Scientist: The surface this binder covers is a patch of strands and loops, with a little helix, on a bacterial SMI1/KNR4 family protein. The design is an 85-residue minibinder.

Target sequence: MDILTRYLEAYESVIRGPVDAEVADAILTRHGVSNGSYRSWLLASGGGPIGPDWYDGVEELQQSQEKFKEEKWNVAGFVIGWDGAGNPIVLSNGGKILIEDHNFGGIHELAESFDELLAANIR

Starting binder: MERKIELILKGREIDGLTITWRVTARSLKTGKEIEVTIRFYARNEEQKKFILDQIKDEDDLLDFMERSITYRNFVNKILEELEKQ

The two are predicted to dock like this:
Amino acid sequence: MDILTRYLEAYESVIRGPVDAEVADAILTRHGVSNGSYRSWLLASGGGPIGPDWYDGVEELQQSQEKFKEEKWNVAGFVIGWDGAGNPIVLSNGGKILIEDHNFGGIHELAESFDELLAANIR
Amino acid sequence: MERKIELILKGREIDGLTITWRVTARSLKTGKEIEVTIRFYARNEEQKKFILDQIKDEDDLLDFMERSITYRNFVNKILEELEKQ
């Protein structure tokens, strides 16, 4: 059973549910995002939690990019979510999942890839 | 297990999308204590509900913080402050 399916079973009660590919792809193409694992998760889940943090659905993604740019964070990439302290979680160009900590500083790696992010949060 | 502190809940406050826990943090090694305010900023009501459903007591709060890389750093900072006393 693949990682995405295991995630969907584990998080079924808290995710928003599937979204139209056309809607998601309009946003992802606008921002140059071509990551297949992230796209598959976005389409199937519609947004929601992965572990302790909340990840945007299609309704929040554009606003999150605008907020991310306005707040002038050091980390680079496409914002896919935010932790409970307001720190951005970012899909980098290399596929790593990063977070920048505004309280104690620094850019930290949450996962080597989006699939690894899902796998680490399925027990 | 590597738990080095415990939290004692003194109050919880919800103001819109902001959840605030006032706790006493106690070193399990020394028994020393400090007062700490912990805030979570939910982006929407869905996330707020998710956070509140995950955190029902002090042990849940500490577990949630230790699962979050940025709050884990805050837990480590709390431990450092306790050791300075």

How do they meet?

Colleague: Binder Tyr41 pairs its backbone with target Gly84. The first helix lies against target Arg16, Pro49 and Trp54, the second against Pro52, and the third against Asp83, Ile99, Asp101 and Phe104. All structures and binding outcomes here are computed, so experiments might show something different.

Scientist: If binder Arg43 goes to Gln and Tyr71 to Phe, does it lose grip?

Colleague: No, its predicted grip tightens. Loop residue 43 stays against target Trp82 and switches its hydrogen bond from Ser64 to Lys67, which may prefer a neutral neighbour. In the third helix, Phe71 still touches target Gly84 and Ala85 but loses tyrosine's hydrogen bonds to them. Either mutation could be responsible, and both carry forward.

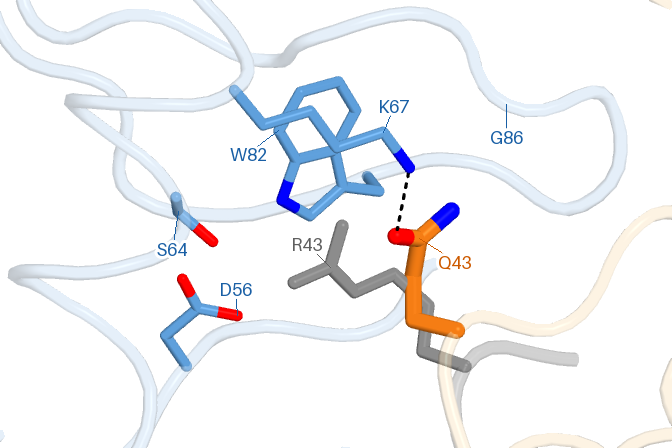
Arg43 to Gln, with the old side chain gray, the new one orange, and target residues including Ser64, Lys67 and Trp82 blue. Here and below, any dashes link polar atoms that lie close in one sampled model; the text goes by what most predictions agree on, which may be fewer bonds.

Scientist: Summarise the consequence of Asn44 to Lys with Phe71 to Leu.

Colleague: Enhanced binding is predicted. Loop residue Asn44 hardly reaches the target, whereas Lys44 forms a salt bridge with its Glu60, though near its positive Arg16. The smaller Leu71 keeps only target Ala85. Binder Gln47 gains hydrogen bonds to the backbone of target Trp82 and Asp83, suggesting a closer fit. This becomes the current lead.

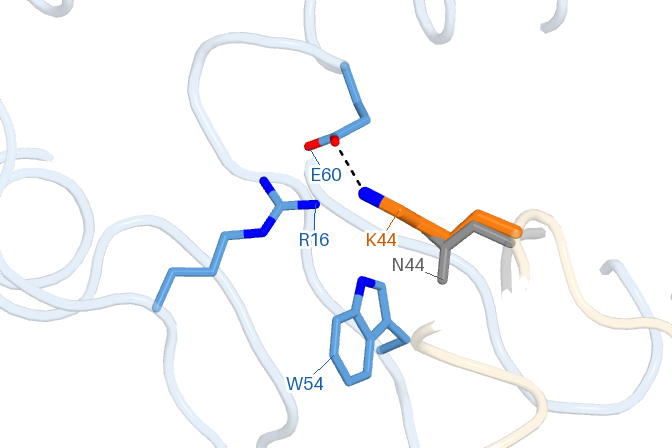
Asn44 to Lys beside target Arg16, Trp54 and Glu60.

Scientist: Ile69 to Gln with Thr70 to Ser: tighter, looser or the same?

Colleague: Much looser, as modelled. Loop residue 69 keeps target Ile99 and Leu110 and adds His108. Ser70, on the third helix, preserves the hydrogen bonds to target Asp83 and Asn87 but loses the packing against Ile99 and Asp101. Threonine's methyl group may matter, though this step doesn't isolate it.

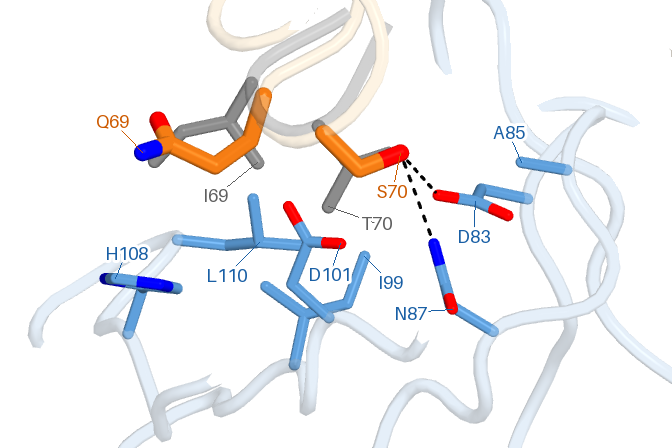
Thr70 to Ser and Ile69 to Gln among target Asp83, Asn87, Ile99 and His108.

Scientist: True or false: Thr70 to Arg with Asn73 to Phe costs some binding.

Colleague: True, and the predicted loss is large. The variant has no reliable placement, so its contacts are unknown. In the current lead, Thr70 hydrogen-bonds to target Asp83 and Asn87, and Asn73 to target Asp101. Bulky replacements plausibly don't fit these third-helix sites.

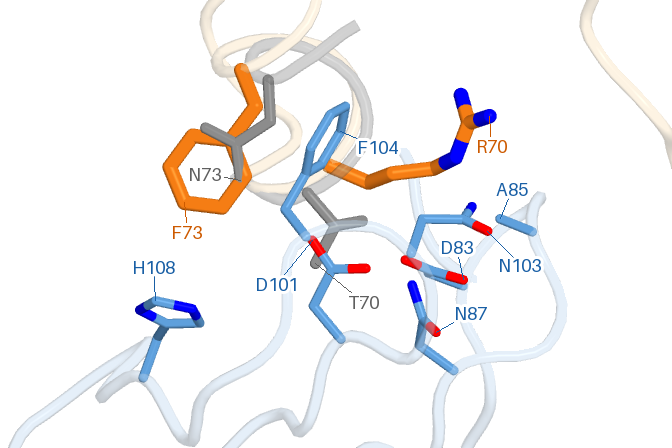
Thr70 to Arg and Asn73 to Phe, with target Asp83, Asp101 and Phe104.

Scientist: True or false: Leu9 to Ile with Tyr41 to Lys changes binding very little.

Colleague: True, by prediction, so the current lead stays. Position 9, in the first strand, makes no consistent target contact either way. Lys41, in the third strand, loses tyrosine's contact with target Ala85 but keeps the backbone bond to Gly84, which needs no aromatic ring.

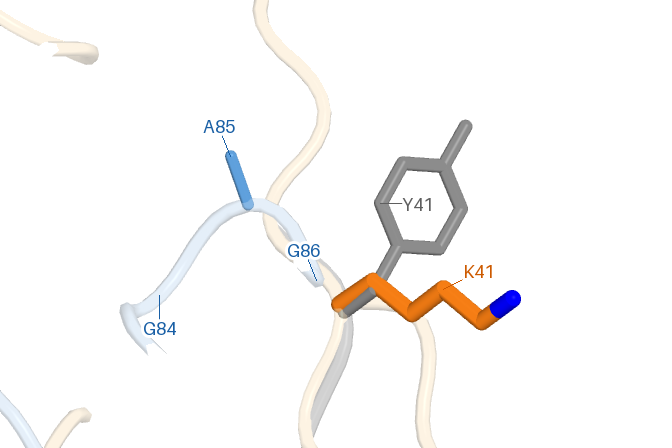
Tyr41 to Lys alongside target Gly84, Ala85 and Gly86.

Scientist: Would Phe40 to Tyr with Arg67 to Leu outcompete the current lead?

Colleague: No, it is expected to lose badly. In the current lead, strand residue Phe40 only grazes target Gly84, and Arg67, on the second helix, rests on target Pro52. The variant can't be placed with confidence, and those modest contacts don't explain so large a drop.

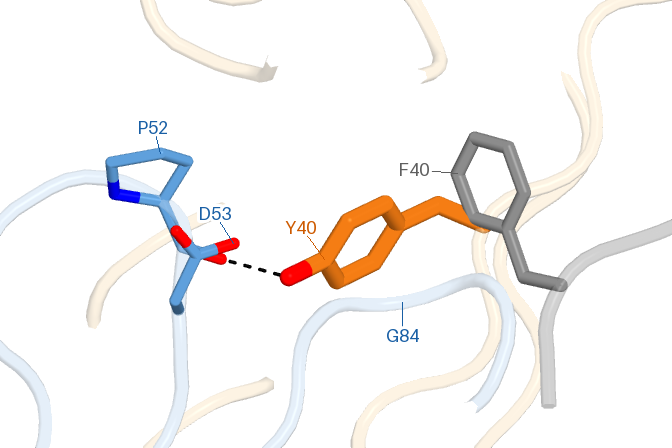
Phe40 to Tyr, with target Pro52, Asp53 and Gly84.

Scientist: With Phe64 to Tyr and Phe74 to Val, would the binder lose grip?

Colleague: No, its modelled grip stays about the same, and neither is kept. Tyr64, on the second helix, still sits on target Pro52 and adds a hydrogen bond to its backbone. Val74, on the third, keeps target Phe104 but no longer reaches Asn103. The effects may cancel, or both may be small.

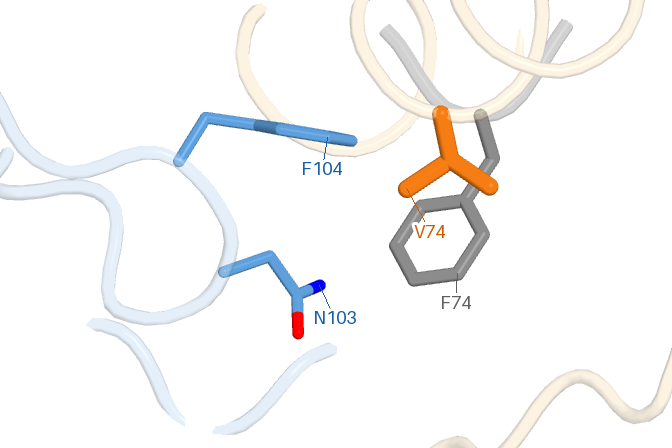
Phe74 to Val near target Asn103 and Phe104.

Scientist: What is the consequence of Gln43 to Tyr with Lys77 to Met?

Colleague: Greatly reduced binding is predicted. Tyr43 keeps target Trp82, lies against Glu60 and Lys67, and hydrogen-bonds to Gln63 instead of Lys67. Met77, on the third helix, touches target Phe104 as lysine does. The contacts offer no clear cause, and touching more residues evidently guarantees nothing.

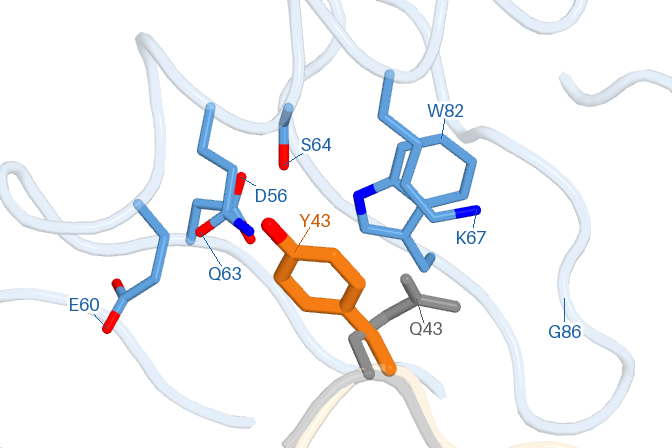
Gln43 to Tyr among target Glu60, Gln63, Lys67 and Trp82.

Scientist: Your verdict on Glu46 to His with Ser68 to Thr?

Colleague: Far looser, in the prediction. His46, on the first helix, keeps target Trp54 but loses the salt bridge to Arg16. Loop residue 68 goes from brushing target Asp83 to packing against it, while binder Ile69 trades target Ile99 for His108. Histidine may fit poorly, or the branched threonine may disturb the loop.

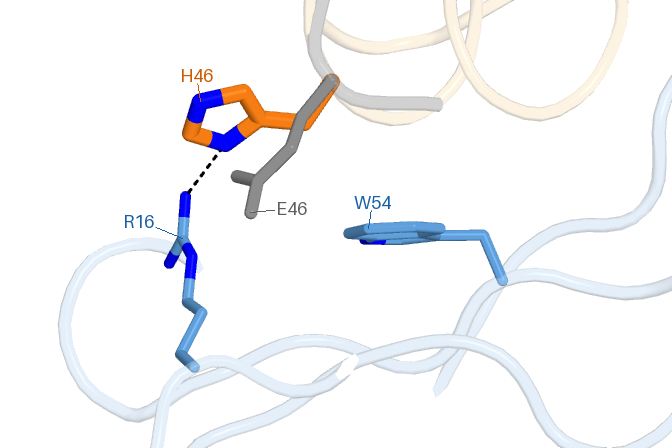
Glu46 to His beside target Arg16 and Trp54.

Scientist: True or false: Glu46 to Leu with Phe64 to Tyr sacrifices some binding.

Colleague: False; predicted binding is retained, and the current lead stands. Leu46 keeps target Trp54 without the Arg16 salt bridge, and Tyr64 again bonds to the backbone of target Pro52. The bridge looks dispensable, so its loss alone probably doesn't explain the previous step.

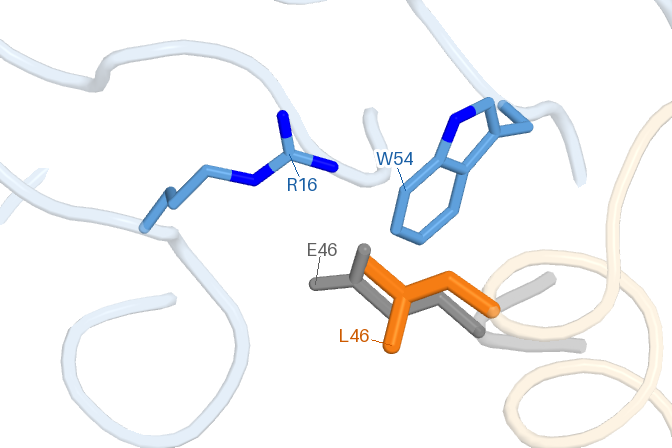
Glu46 to Leu beside target Arg16 and Trp54.

Scientist: True or false: Lys44 to Met with Ile69 to Gln makes little difference.

Colleague: False; computed binding improves, and both join the current lead. Met44 stays against target Glu60, giving up the salt bridge but also removing a positive charge near target Arg16. Gln69 adds target His108 to Ile99 and Leu110. The credit can't be divided, but Gln69's presence here casts suspicion on Ser70 in their earlier pairing.

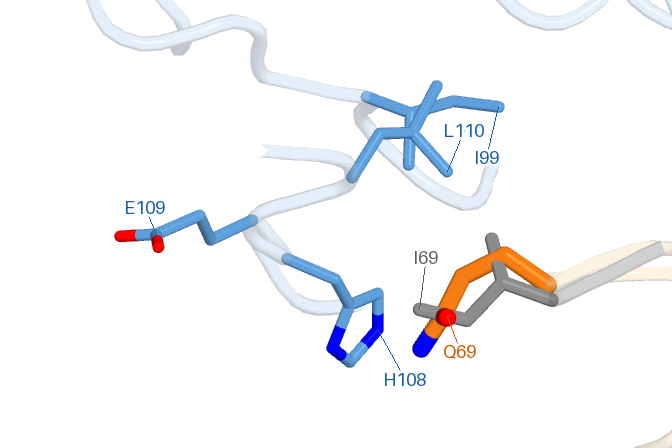
Ile69 to Gln against target Ile99, His108 and Leu110.

Scientist: Would Glu46 to Leu with Gln69 to Lys outcompete that design?

Colleague: Plausibly not; they are predicted to be evenly matched, so neither mutation stays. Leu46 replaces the salt bridge to target Arg16 with packing and retains Trp54. Lys69 loses target Ile99 but keeps His108 and Leu110, perhaps because its long hydrocarbon stem serves much as glutamine's does.

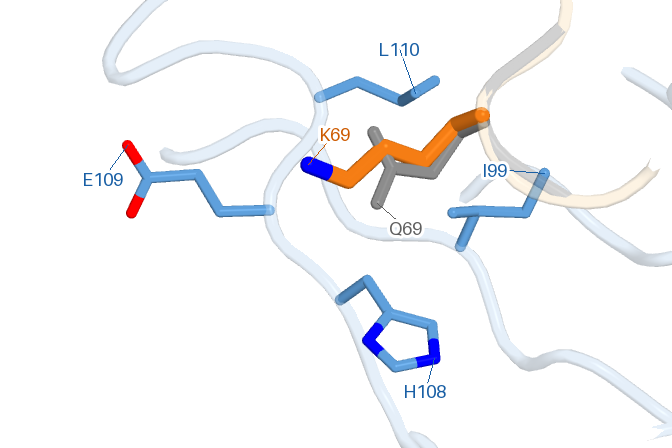
Gln69 to Lys near target Ile99, His108 and Leu110.

Scientist: Would Phe40 to Met with Phe64 to Met loosen the grip?

Colleague: Yes, the modelled grip loosens. Position 40 only skims target Gly84 either way, but Met64 largely loses the ring's contact with target Pro52. Aromatic faces stack well on proline, making position 64 the likelier cause.

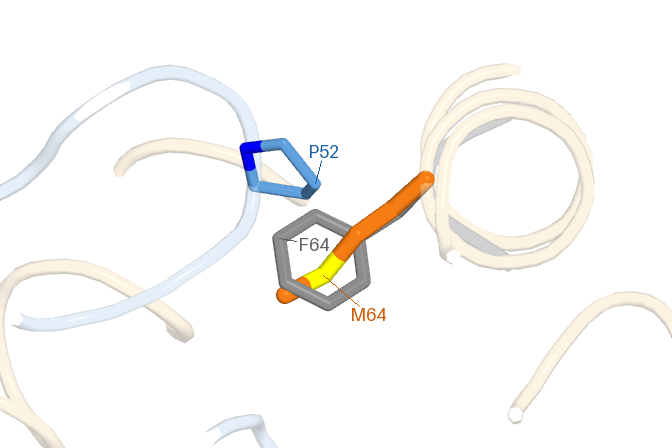
Phe64 to Met next to target Pro52.

Scientist: Sum up Gln43 to Arg with Ile51 to Leu.

Colleague: Essentially unaltered binding is predicted, and the current lead remains. Arg43 keeps target Trp82 and exchanges the Lys67 bond for a salt bridge with Glu71 and a bond to Gly86's backbone. Leu51, on the first helix, settles against target Gly84. Binder Gln69 and Leu71 lose target Ile99 and Ala85 respectively, possibly offsetting those gains.

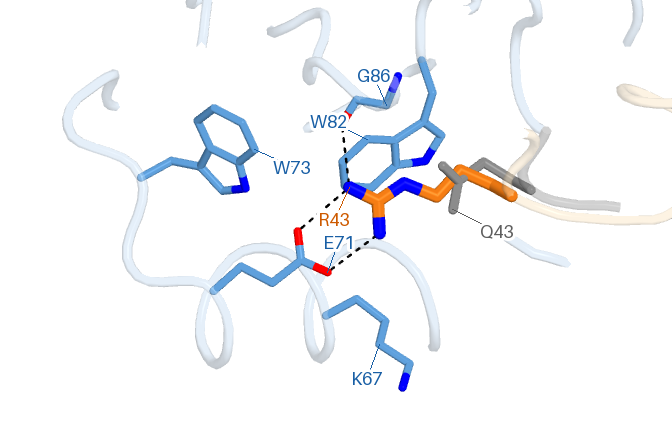
Gln43 to Arg among target Lys67, Glu71, Trp82 and Gly86.

Scientist: Phe50 to Met with Asn73 to Met: tighter, looser or the same?

Colleague: Much looser, as computed. On the first helix, Met50 keeps target Pro49 and picks up Asp53 but loses Pro52 and Trp54. Met73 still touches target Phe104 but can't donate asparagine's hydrogen bond to Asp101. Losing either the broad ring or the polar amide could account for it.

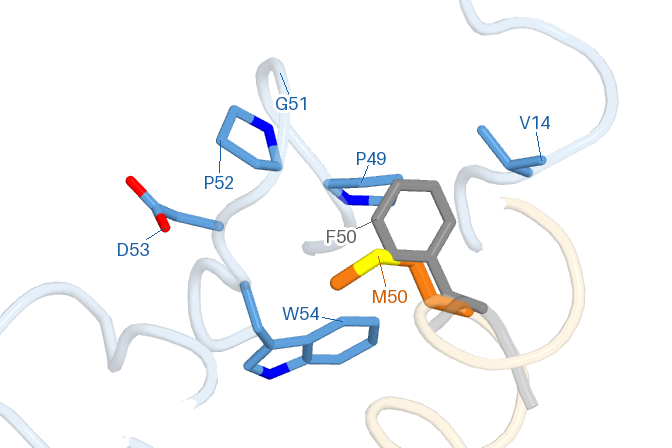
Phe50 to Met among target Pro49, Pro52, Asp53 and Trp54.

Scientist: True or false: Tyr41 to His with Phe64 to Val costs binding.

Colleague: True, predicted binding falls. His41 keeps the backbone bond to target Gly84 and loses Ala85, while the short Val64 scarcely reaches target Pro52. Lys41 sheds the same Ala85 contact without evident cost, so I suspect the missing ring at 64 again.

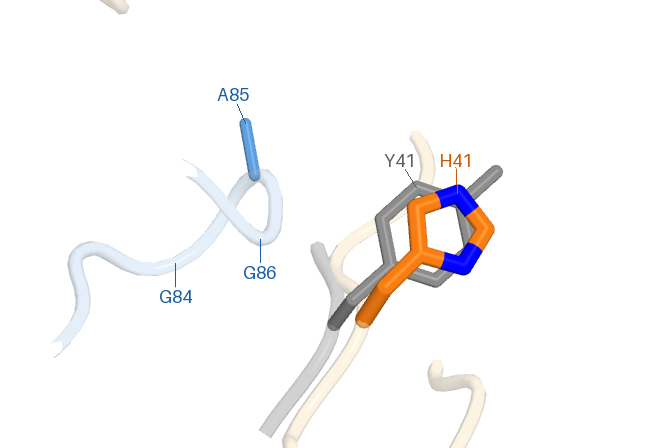
Tyr41 to His alongside target Gly84, Ala85 and Gly86.

Scientist: True or false: Gln43 to Ser with Ile51 to Lys leaves binding much as it is.

Colleague: False; predicted binding deteriorates sharply, with no trustworthy bound arrangement. Serine may be too short to reach target Lys67 and Trp82 as glutamine does, and Lys51 puts a charge in place of a hydrophobic side chain near target Gly84. Without new contacts to inspect, both explanations are guesses.

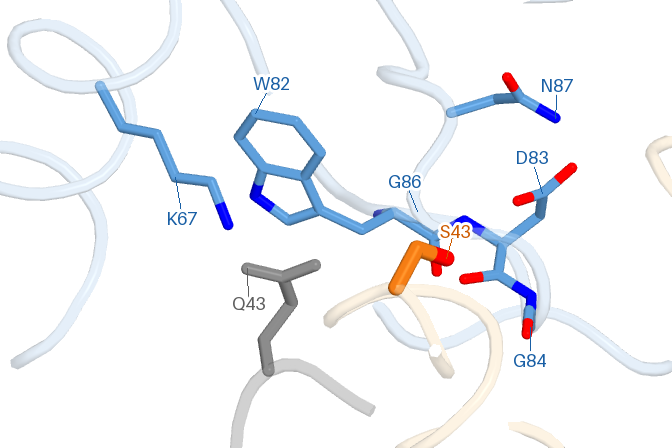
Gln43 to Ser, overlaid on the current lead's pose, with target Lys67 and Trp82.

Scientist: Would Phe64 to Tyr with Thr70 to Ser outcompete the current lead?

Colleague: No, it is expected to lose. Tyr64 adds its bond to target Pro52, while Ser70 again keeps the bonds to target Asp83 and Asn87 but loses Ile99 and Asp101. Since Tyr64 appears in two neutral steps, the missing methyl at 70 is the probable cause.

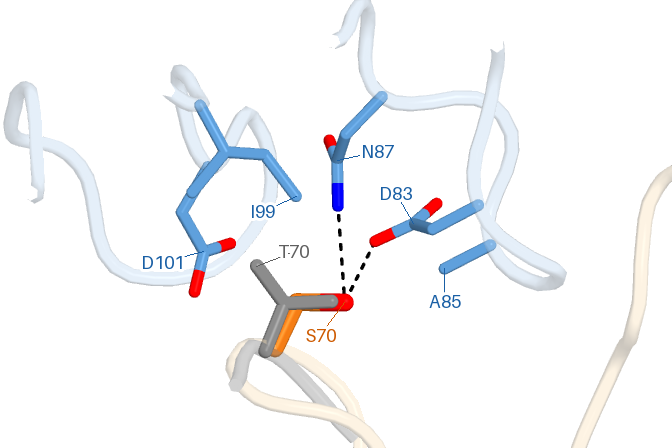
Thr70 to Ser among target Asp83, Asn87, Ile99 and Asp101.

Scientist: If Asn73 goes to His and Phe74 to Asp, does the binder lose grip?

Colleague: Yes, its predicted grip loosens greatly. Both still touch target Phe104, but His73 loses the hydrogen bond to target Asp101, and Asp74 loses target Asn103. Val74 also loses that contact without evident harm, which points to the missing bond or to an unwelcome charge against the target's aromatic ring.

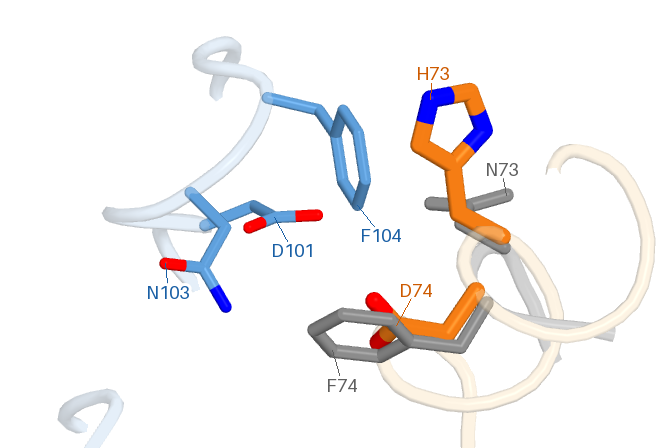
Asn73 to His and Phe74 to Asp beside target Asp101, Asn103 and Phe104.

Scientist: Which design comes out best overall?

Colleague: The one carrying Arg43 to Gln, Asn44 to Met, Ile69 to Gln and Tyr71 to Leu. It is predicted to bind far better than the start, with a confidently modelled interface.

Final binder: MERKIELILKGREIDGLTITWRVTARSLKTGKEIEVTIRFYAQMEEQKKFILDQIKDEDDLLDFMERSQTLRNFVNKILEELEKQ

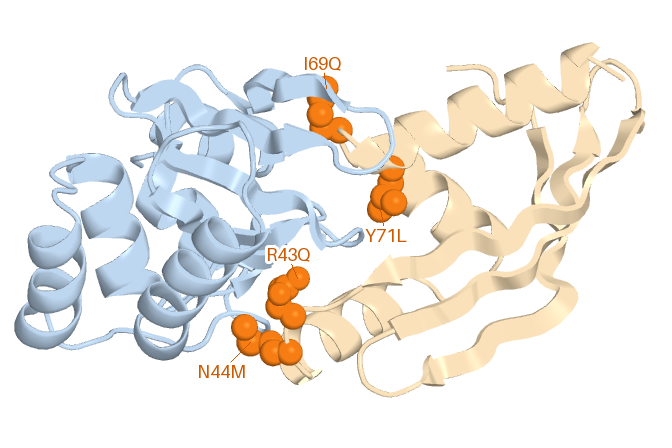
The final complex, with the target pale blue, the binder pale orange and side chains that differ from the start as orange spheres.

Scientist: So what does this target want from a binder?

Colleague: The mutations come in pairs, so single-position lessons are inferences. The predictions favor threonine at binder position 70, bonding to target Asp83 and Asn87 while packing against Ile99 and Asp101, and asparagine at 73, bonding to target Asp101. They favor aromatic rings around target Pro52: phenylalanine at 50, and phenylalanine or tyrosine at 64. Position 74 seems to want a hydrophobic side chain against target Phe104.

Along target Trp82 to Ala85, the favored design uses the backbone of binder residue 41, hydrogen bonds from Gln47 and a compact leucine at 71. Elsewhere there is latitude: glutamine or arginine at 43, glutamate or leucine at 46, and glutamine or lysine at 69, alongside an uncharged methionine at 44.

The predictions disfavor variants that shrink or enlarge Thr70, replace Asn73, remove the rings at 50 or 64, put serine or tyrosine at 43, or bring a charge to 51 or 74. His46 with Thr68, and Tyr40 with Leu67, are also pairs to avoid, though the reasons are less clear.